Biochemist: One aspartate on a helix of TerB accepts hydrogen bonds from two neighbouring side chains of this nanobody. Here are the sequences.

The target, TerB: MLGKLKQKLEGSMNRFKGKTDFLEAVCAAAALVAAADGEIEDAEIKATIQGISSNPVLAGAFPSRQIEQTLEQMFERTKGRAGRMGLYGEIDDIKDDPEMAETVYLTALDISESDGQIEPEEKAVLEKIAAKLGLNPANYDV

The starting nanobody: DVQLQESGGGLVQAGGSLRLSCAASGSIFSLSMVGWWRQAPGKEREFVARIFFNGSIFLADSVKGRFTISIDSAENTLALQMNRLKPEDTAVYYCFAVRLSQYWGQGTQVTVSS

The predicted pose of the binder on its target:
Amino acid sequence: MLGKLKQKLEGSMNRFKGKTDFLEAVCAAAALVAAADGEIEDAEIKATIQGISSNPVLAGAFPSRQIEQTLEQMFERTKGRAGRMGLYGEIDDIKDDPEMAETVYLTALDISESDGQIEPEEKAVLEKIAAKLGLNPANYDV
Amino acid sequence: DVQLQESGGGLVQAGGSLRLSCAASGSIFSLSMVGWWRQAPGKEREFVARIFFNGSIFLADSVKGRFTISIDSAENTLALQMNRLKPEDTAVYYCFAVRLSQYWGQGTQVTVSS
């Protein structure tokens, strides 16, 4: 049963295969949310990347090595203000594709909910991601 | 536009079970999010459960362990299995979906008597 659902979900992600701008936007959003509450240690980064890389949105569309390499680059960029501005730029770049934009936002939301309640720092990042994507967070605020 | 229609509501005694279904006009797998909200008389609408397009499930704390949300791909329906029902679960239950906009069903009444 779960295997059939996973196959259907992965098949719906085929439209994103090879779309590097989508991969960059999703990985940028994931890194911003994961690093929202401050500095993240190198050992913690590796475990976090492995967890994010298994997300069906990413795994259904891109090879594992490409996902991990992109995430590594994005996490490094979270360490300074100029880097973080650039990450929001990667997210902004796909705002004119509404399905991509919605997928990016919901993937980031899913990541922040994975360990329970969303922390205030994560919520602030999610609101900024939604703003960059032209999305209304109230549509997804459950 | 997405059209949603709930079914399965009714009257049940405390401790009992009900299964709600929500039929969607298009493929459920084309939706970004599907789920259930509820509204008791005189109260604000309350989140119950949802499934993201990637299969991720989230339930409200008040129903965790008692309610199960699932998709029946063969019937193209969203389901809410409600077990160990309490009088506090009495509400109109709404199916909702998101695809760039929110879409809501008309609601189905669930009444849990003592």
């Amino acid at each position: 049963m779960l295997g059939k659902l996973k196959q259907k979900l992965e098949g719906s992600m085929n439209r994103f295969k090879g779309k590097t701008d989508f991969l960059e936007a999703v990985c940028a959003a994931a890194a911003l949310v994961a690093a929202a509450d401050g500095e993240i240690e190198d050992a913690e980064i590796k475990a976090t990347i492995q967890g994010i890389s298994s997300n069906p949105v990413l795994a259904g569309a891109f090879p594992s090595r490409q996902i991990e390499q992109t995430l590594e680059q994005m996490f490094e960029r979270t360490k300074g203000r100029a880097g973080r501005m650039g990450l929001y730029g990667e997210i902004d770049d796909i705002k004119d594709d509404p399905e991509m934009a919605e997928t990016v936002y919901l993937t980031a939301l899913d990541i922040s909910e994975s360990d329970g309640q969303i922390e205030p720092e994560e919520k602030a990042v999610l609101e900024k991601i939604a703003a960059k994507l032209g999305l209304n967070p109230a549509n997804y605020d459950v | 536009d997405v059209q949603l229609q709930e079914s399965g509501g009714g009257l049940v005694q405390a401790g009992g079970s009900l299964r709600l279904s929500c039929a969607a006009s298009g493929s459920i797998f084309s939706l970004s999010m599907v789920g259930w909200w509820r509204q008791a008389p005189g109260k604000e609408r309350e989140f119950v459960a949802r499934i993201f397009f990637n299969g991720s499930i989230f339930l409200a704390d008040s129903v965790k362990g008692r309610f199960t949300i699932s998709i029946d791909s063969a019937e193209n329906t969203l389901a809410l299995q409600m077990n160990r029902l309490k009088p506090e679960d009495t509400a109109v239950y709404y199916c909702f979906a998101v695809r760039l906009s929110q879409y809501w069903g008309q609601g189905t009444q669930v009444t849990v008597s003592s």

What surrounds that aspartate?

Structural biologist: It is the target's D110, held by the binder's N54 and S56 in CDR2. Beside them, the binder's F52 and F53 cover the target's L106, while CDR3 lies over the target's P98, E102 and Y140. Numbering is sequential along each chain, with no antibody scheme. Every structure and binding effect here is inferred by computation, not observed.

Biochemist: The first round combines R99K and Q102K in CDR3. Is that variant worth pursuing?

Structural biologist: Yes, it is predicted to bind better and becomes the baseline, our best design so far. The binder's R99 only grazes the target's E102, whereas K99 forms a salt bridge with the target's E99. The binder's K102, like the glutamine, touches N139 and hydrogen-bonds to the backbone of A138, though it loses the bond to N139's backbone. Added charge may suit this acidic surface, but the round cannot apportion credit.

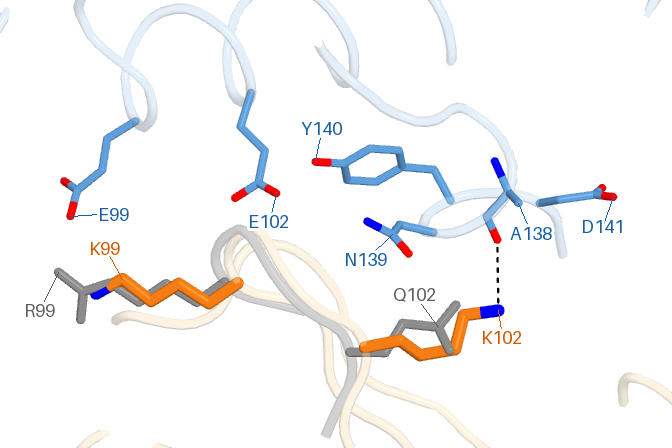
Q102K and R99K near the target's E99, E102, A138 and N139, with old side chains gray, new ones orange and target residues blue. Here and below, any dashes link polar atoms that lie close in one sampled model; the description keeps to bonds found in a majority of the models.

Biochemist: Does the binder bind better with F29D, in CDR1?

Structural biologist: Yes, better, by prediction, and D29 joins the baseline. The phenylalanine rests against the target's L5 and K8. Aspartate gives up L5 but adds a salt bridge to K8, so pairing with that lysine seems worth more than the ring's nonpolar contact.

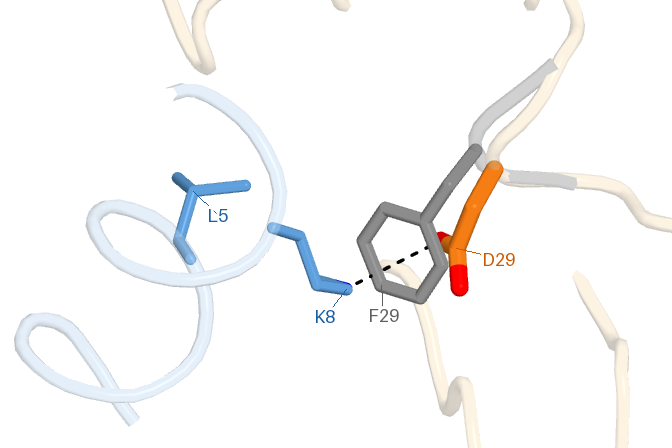
F29D beside the target's L5 and K8.

Biochemist: How does F52K change binding?

Structural biologist: It severely erodes predicted binding, so F52 stays. The ring lies against the target's L106, L109 and D110. With lysine, the binder cannot be placed reliably, leaving no new contacts to read. Acidic residues are close, but a charge probably sits poorly against two leucines.

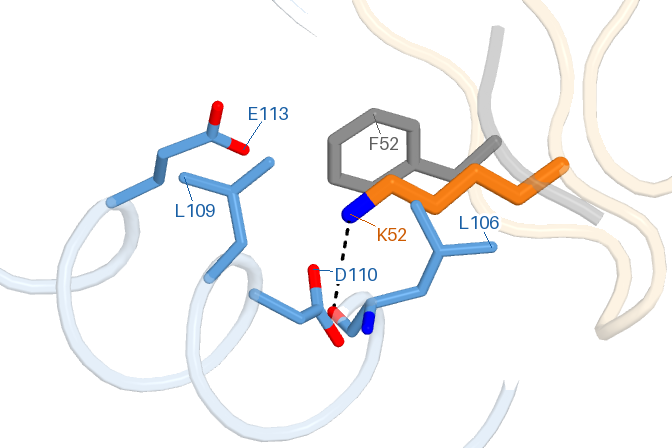
F52K with the target's L106, L109, D110 and E113.

Biochemist: How do you rate G55Y, in CDR2?

Structural biologist: Most likely neutral for predicted binding, so the baseline is unchanged. Glycine makes no consistent contact. Tyrosine reaches the target's L9, P56 and V57 and hydrogen-bonds to D110, while the binder's M33 picks up V142. However, the binder's N54 loses its bond to D110, and D29 loses K8, salt bridge included. The gains and losses appear to cancel.

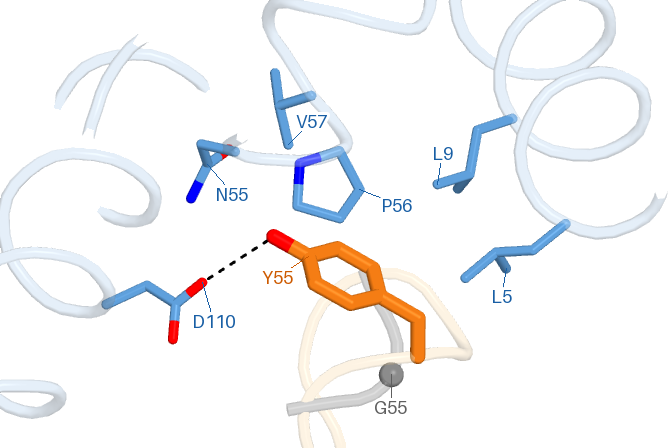
G55Y near the target's L9, P56, V57 and D110.

Biochemist: Would going back with K99R leave binding any different from the baseline?

Structural biologist: Yes, it is expected to be weaker, so lysine stays. In this baseline's model, the binder's K99 simply touches the target's E99, while arginine makes a salt bridge to it. The contacts don't explain the loss, but the reversal suggests that lysine contributes to the first round's gain.

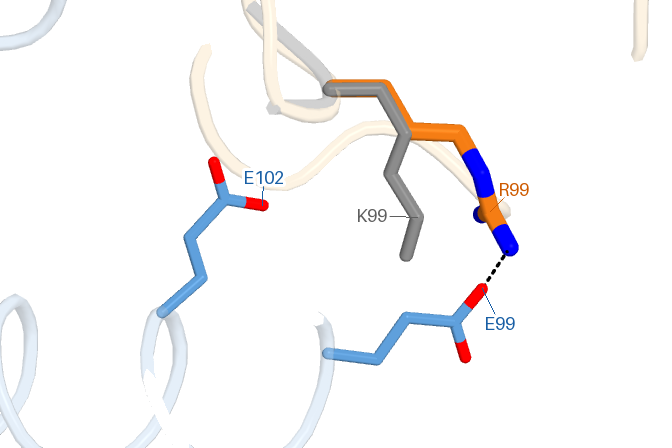
K99R beside the target's E99 and E102.

Biochemist: Suppose someone swaps in K102Y. Is that an upgrade?

Structural biologist: No, a large predicted downgrade, and we keep K102. The lysine lies against the target's N139, and the tyrosine variant has no dependable pose. Glutamine and lysine both fit here, so I infer that this spot suits a flexible polar chain better than a bulky ring.

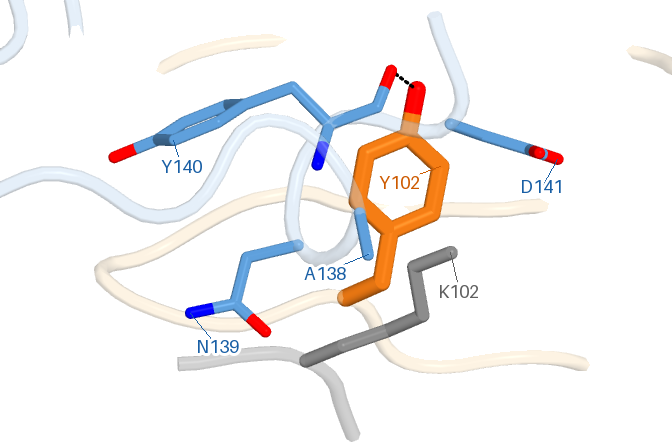
K102Y near the target's A138, N139, Y140 and D141.

Biochemist: Is a variant with both S32Y and F53M worth pursuing?

Structural biologist: No, it is modelled to bind far worse, and neither mutation is kept. The binder's S32, in CDR1, hydrogen-bonds to the target's E102, and F53 nestles against V57, T103 and L106. The double mutant's placement is too uncertain to give contacts. Tyrosine could crowd the serine's spot, or methionine could fill the ring's place poorly; we cannot separate the two.

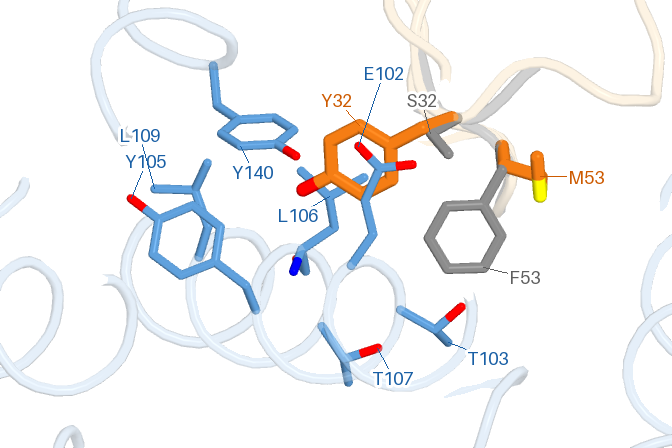
S32Y and F53M, laid onto the earlier design's pose, with the target's E102, T103, L106 and Y140.

Biochemist: Does the binder do better with S56G?

Structural biologist: No, its computed binding is worse, so serine remains. Its hydroxyl hydrogen-bonds to the target's D110, and glycine keeps no lasting contact. Losing that bond is the likely cost, perhaps along with a looser loop.

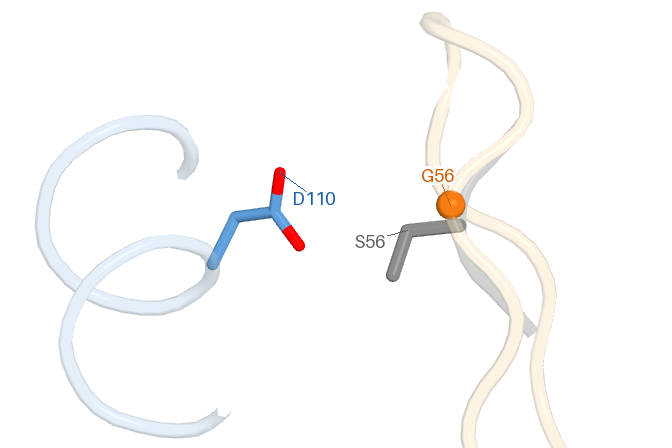
S56G next to the target's D110.

Biochemist: Briefly, what do D29R and L100Q do together?

Structural biologist: They sharply erode predicted binding, and both are dropped. Where D29 pairs with the target's K8, arginine finds no stable partner, as like charges might suggest. In CDR3, L100 lies against the target's P98 and E102. Glutamine keeps P98 and the backbone bonds to E102 and N139, but trades packing against E102 for another hydrogen bond. The binder's K99 also loses the target's E99. Either mutation, or both, could be responsible.

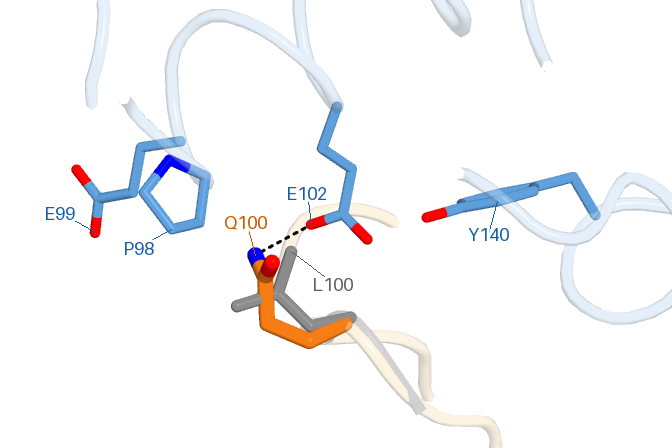
L100Q with the target's P98, E99, E102 and Y140.

Biochemist: What is your rating of F53H?

Structural biologist: Most likely very harmful, going by the prediction, so F53 stays. Phenylalanine sits among the target's V57, T103 and L106, and with histidine no trustworthy pose emerges. A smaller, more polar ring probably serves this largely nonpolar patch badly. This time position 53 is tested alone.

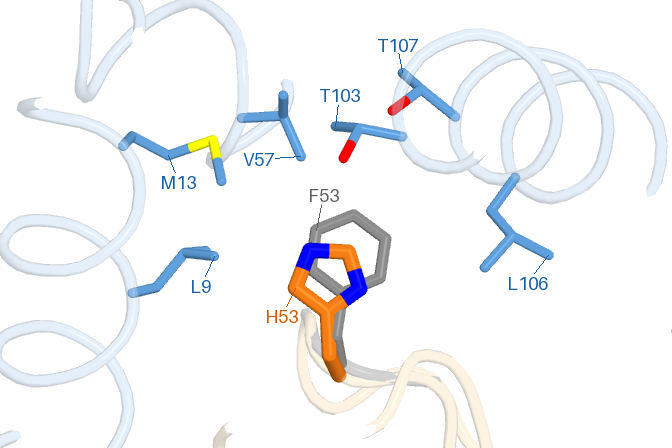
F53H, laid onto the earlier design's pose, among the target's V57, T103 and L106.

Biochemist: Would L100Y make the binder hold the target any differently?

Structural biologist: Yes, far more weakly in the prediction, so leucine is retained. Tyrosine still touches the target's P98 and E102 and keeps the backbone bond to E102. The backbone bond to N139 disappears, though, as does the binder's K99 contact with the target's E99. The larger ring may unseat CDR3, although these modest changes only partly explain so large a drop.

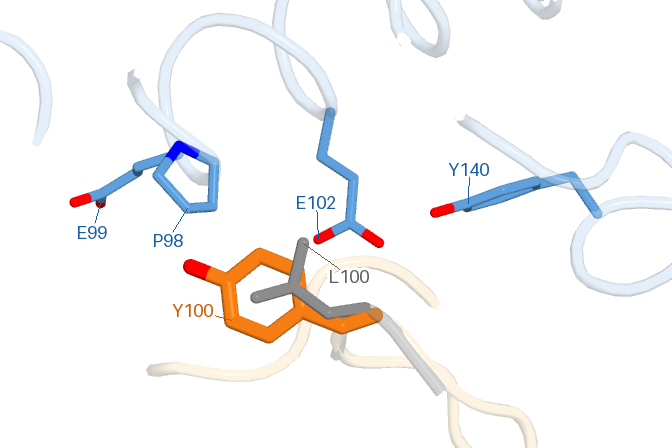
L100Y near the target's P98, E99, E102 and Y140.

Biochemist: Say we take S56T. Would that be an upgrade?

Structural biologist: No, a predicted downgrade, and S56 stays. Threonine touches the target's D110 but lacks serine's hydrogen bond, perhaps because its methyl group turns the hydroxyl away. Glycine and threonine both lose that bond and both fare worse, which suggests the bond matters.

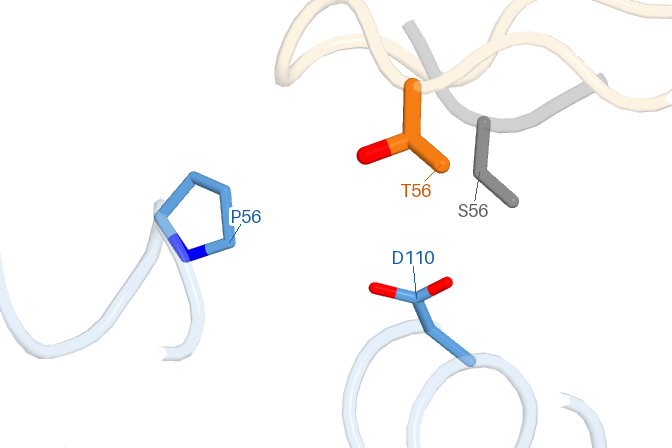
S56T with the target's P56 and D110.

Biochemist: Is F52L worth pursuing for binding?

Structural biologist: Yes, it is expected to bind better, and L52 enters the baseline. Phenylalanine touches the target's L106, L109 and D110, while leucine keeps only D110, so the contacts don't account for the gain. Taken with the lysine result, the position seems to favor a nonpolar side chain without needing a ring.

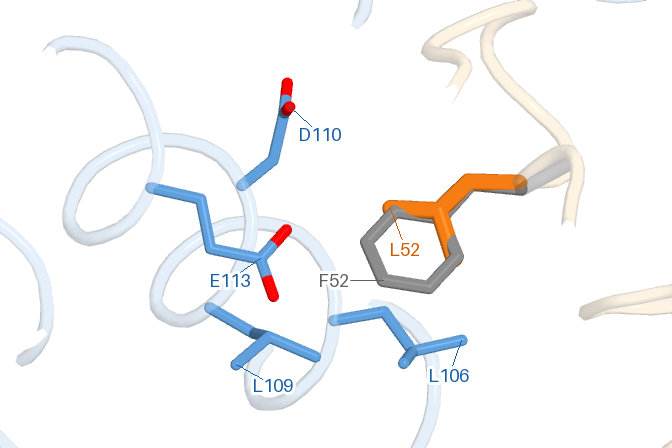
F52L beside the target's L106, L109, D110 and E113.

Biochemist: Does N54W give better binding?

Structural biologist: Yes, better in the model, and it is carried forward. Asparagine touches the target's L9 and hydrogen-bonds to D110. Tryptophan keeps a bond to D110 while spreading across N55, P56, V57, L106 and T107. The pose shifts: the binder's R50 gains a salt bridge to D110, and F53 reaches K8 and S12. Meanwhile, the binder's D29, F58 and K99 lose contact with the target's K8, V142 and E99, respectively. A broad ring that also donates a hydrogen bond plausibly suits a nonpolar patch bordered by aspartate.

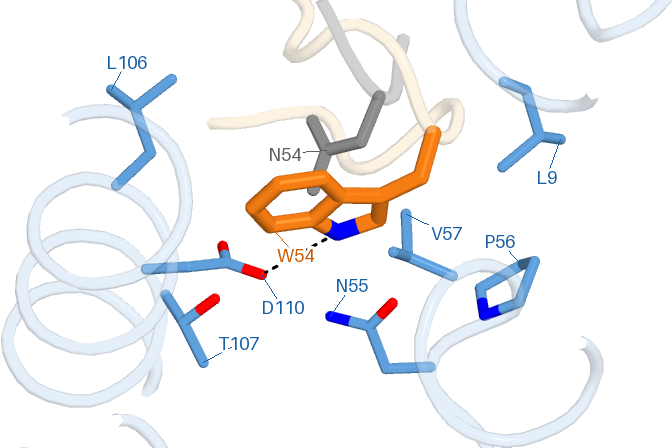
N54W among the target's N55, P56, V57, L106, T107 and D110.

Biochemist: And how does W54G change binding?

Structural biologist: It greatly erodes computed binding, so tryptophan stays. Glycine just brushes the target's P56 and V57, giving up the broad contact and the bond to D110. The pose moves again. The binder's S73 meets K8, but R50 loses its bridge to D110, and F53 loses K8 and L106. The tryptophan apparently helps hold its neighbours in place too.

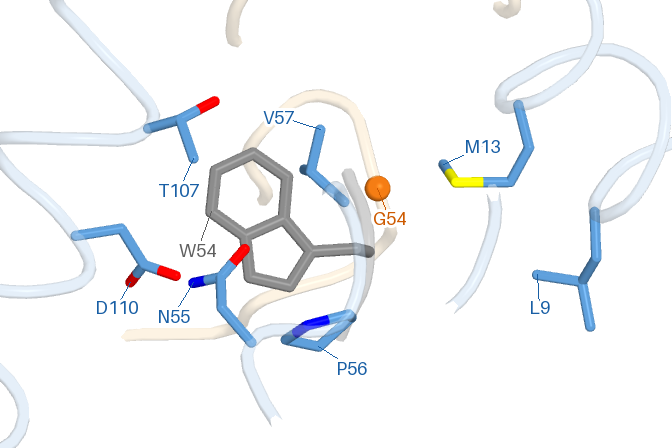
W54G with the target's N55, P56, V57, T107 and D110.

Biochemist: Which design comes out best overall?

Structural biologist: The one carrying F29D, F52L, N54W, R99K and Q102K. It is predicted to bind far better than the start, and its interface is modelled with confidence.

Its sequence is: DVQLQESGGGLVQAGGSLRLSCAASGSIDSLSMVGWWRQAPGKEREFVARILFWGSIFLADSVKGRFTISIDSAENTLALQMNRLKPEDTAVYYCFAVKLSKYWGQGTQVTVSS

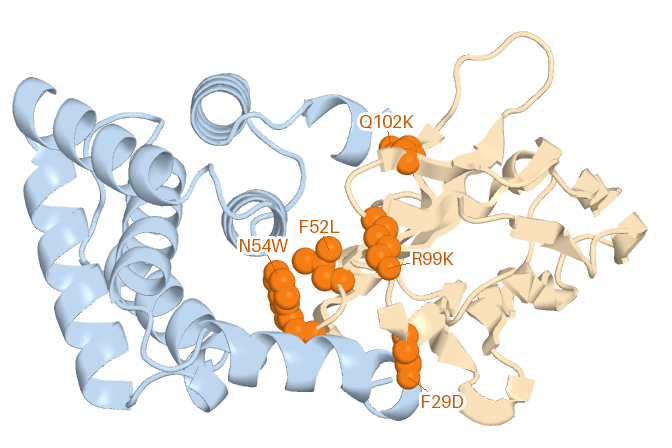
The whole final complex, with the target pale blue, the binder pale orange and side chains that differ from the start as orange spheres.

Biochemist: So what does this target want from a binder?

Structural biologist: The predictions favor a CDR2 built around the target's D110, with hydrogen bonds from W54 and S56 and a salt bridge from R50, which also pairs with E113. They favor large nonpolar rings at binder positions 53 and 54, covering the target's V57 and L106, and leucine at 52. Further along, the binder's S32 and the backbone of L100 bond to the target's E102, while M33 and V98 rest against Y140.

They also favor lysines at binder positions 99 and 102 and aspartate at 29, although the early salt bridges from 29 and 99 are absent from the final model, where D29 touches the target's L5 instead. On the binder, they argue against lysine at 52, histidine at 53, glycine at 54, losing serine's hydrogen bond at 56, and tyrosine at 100 or 102.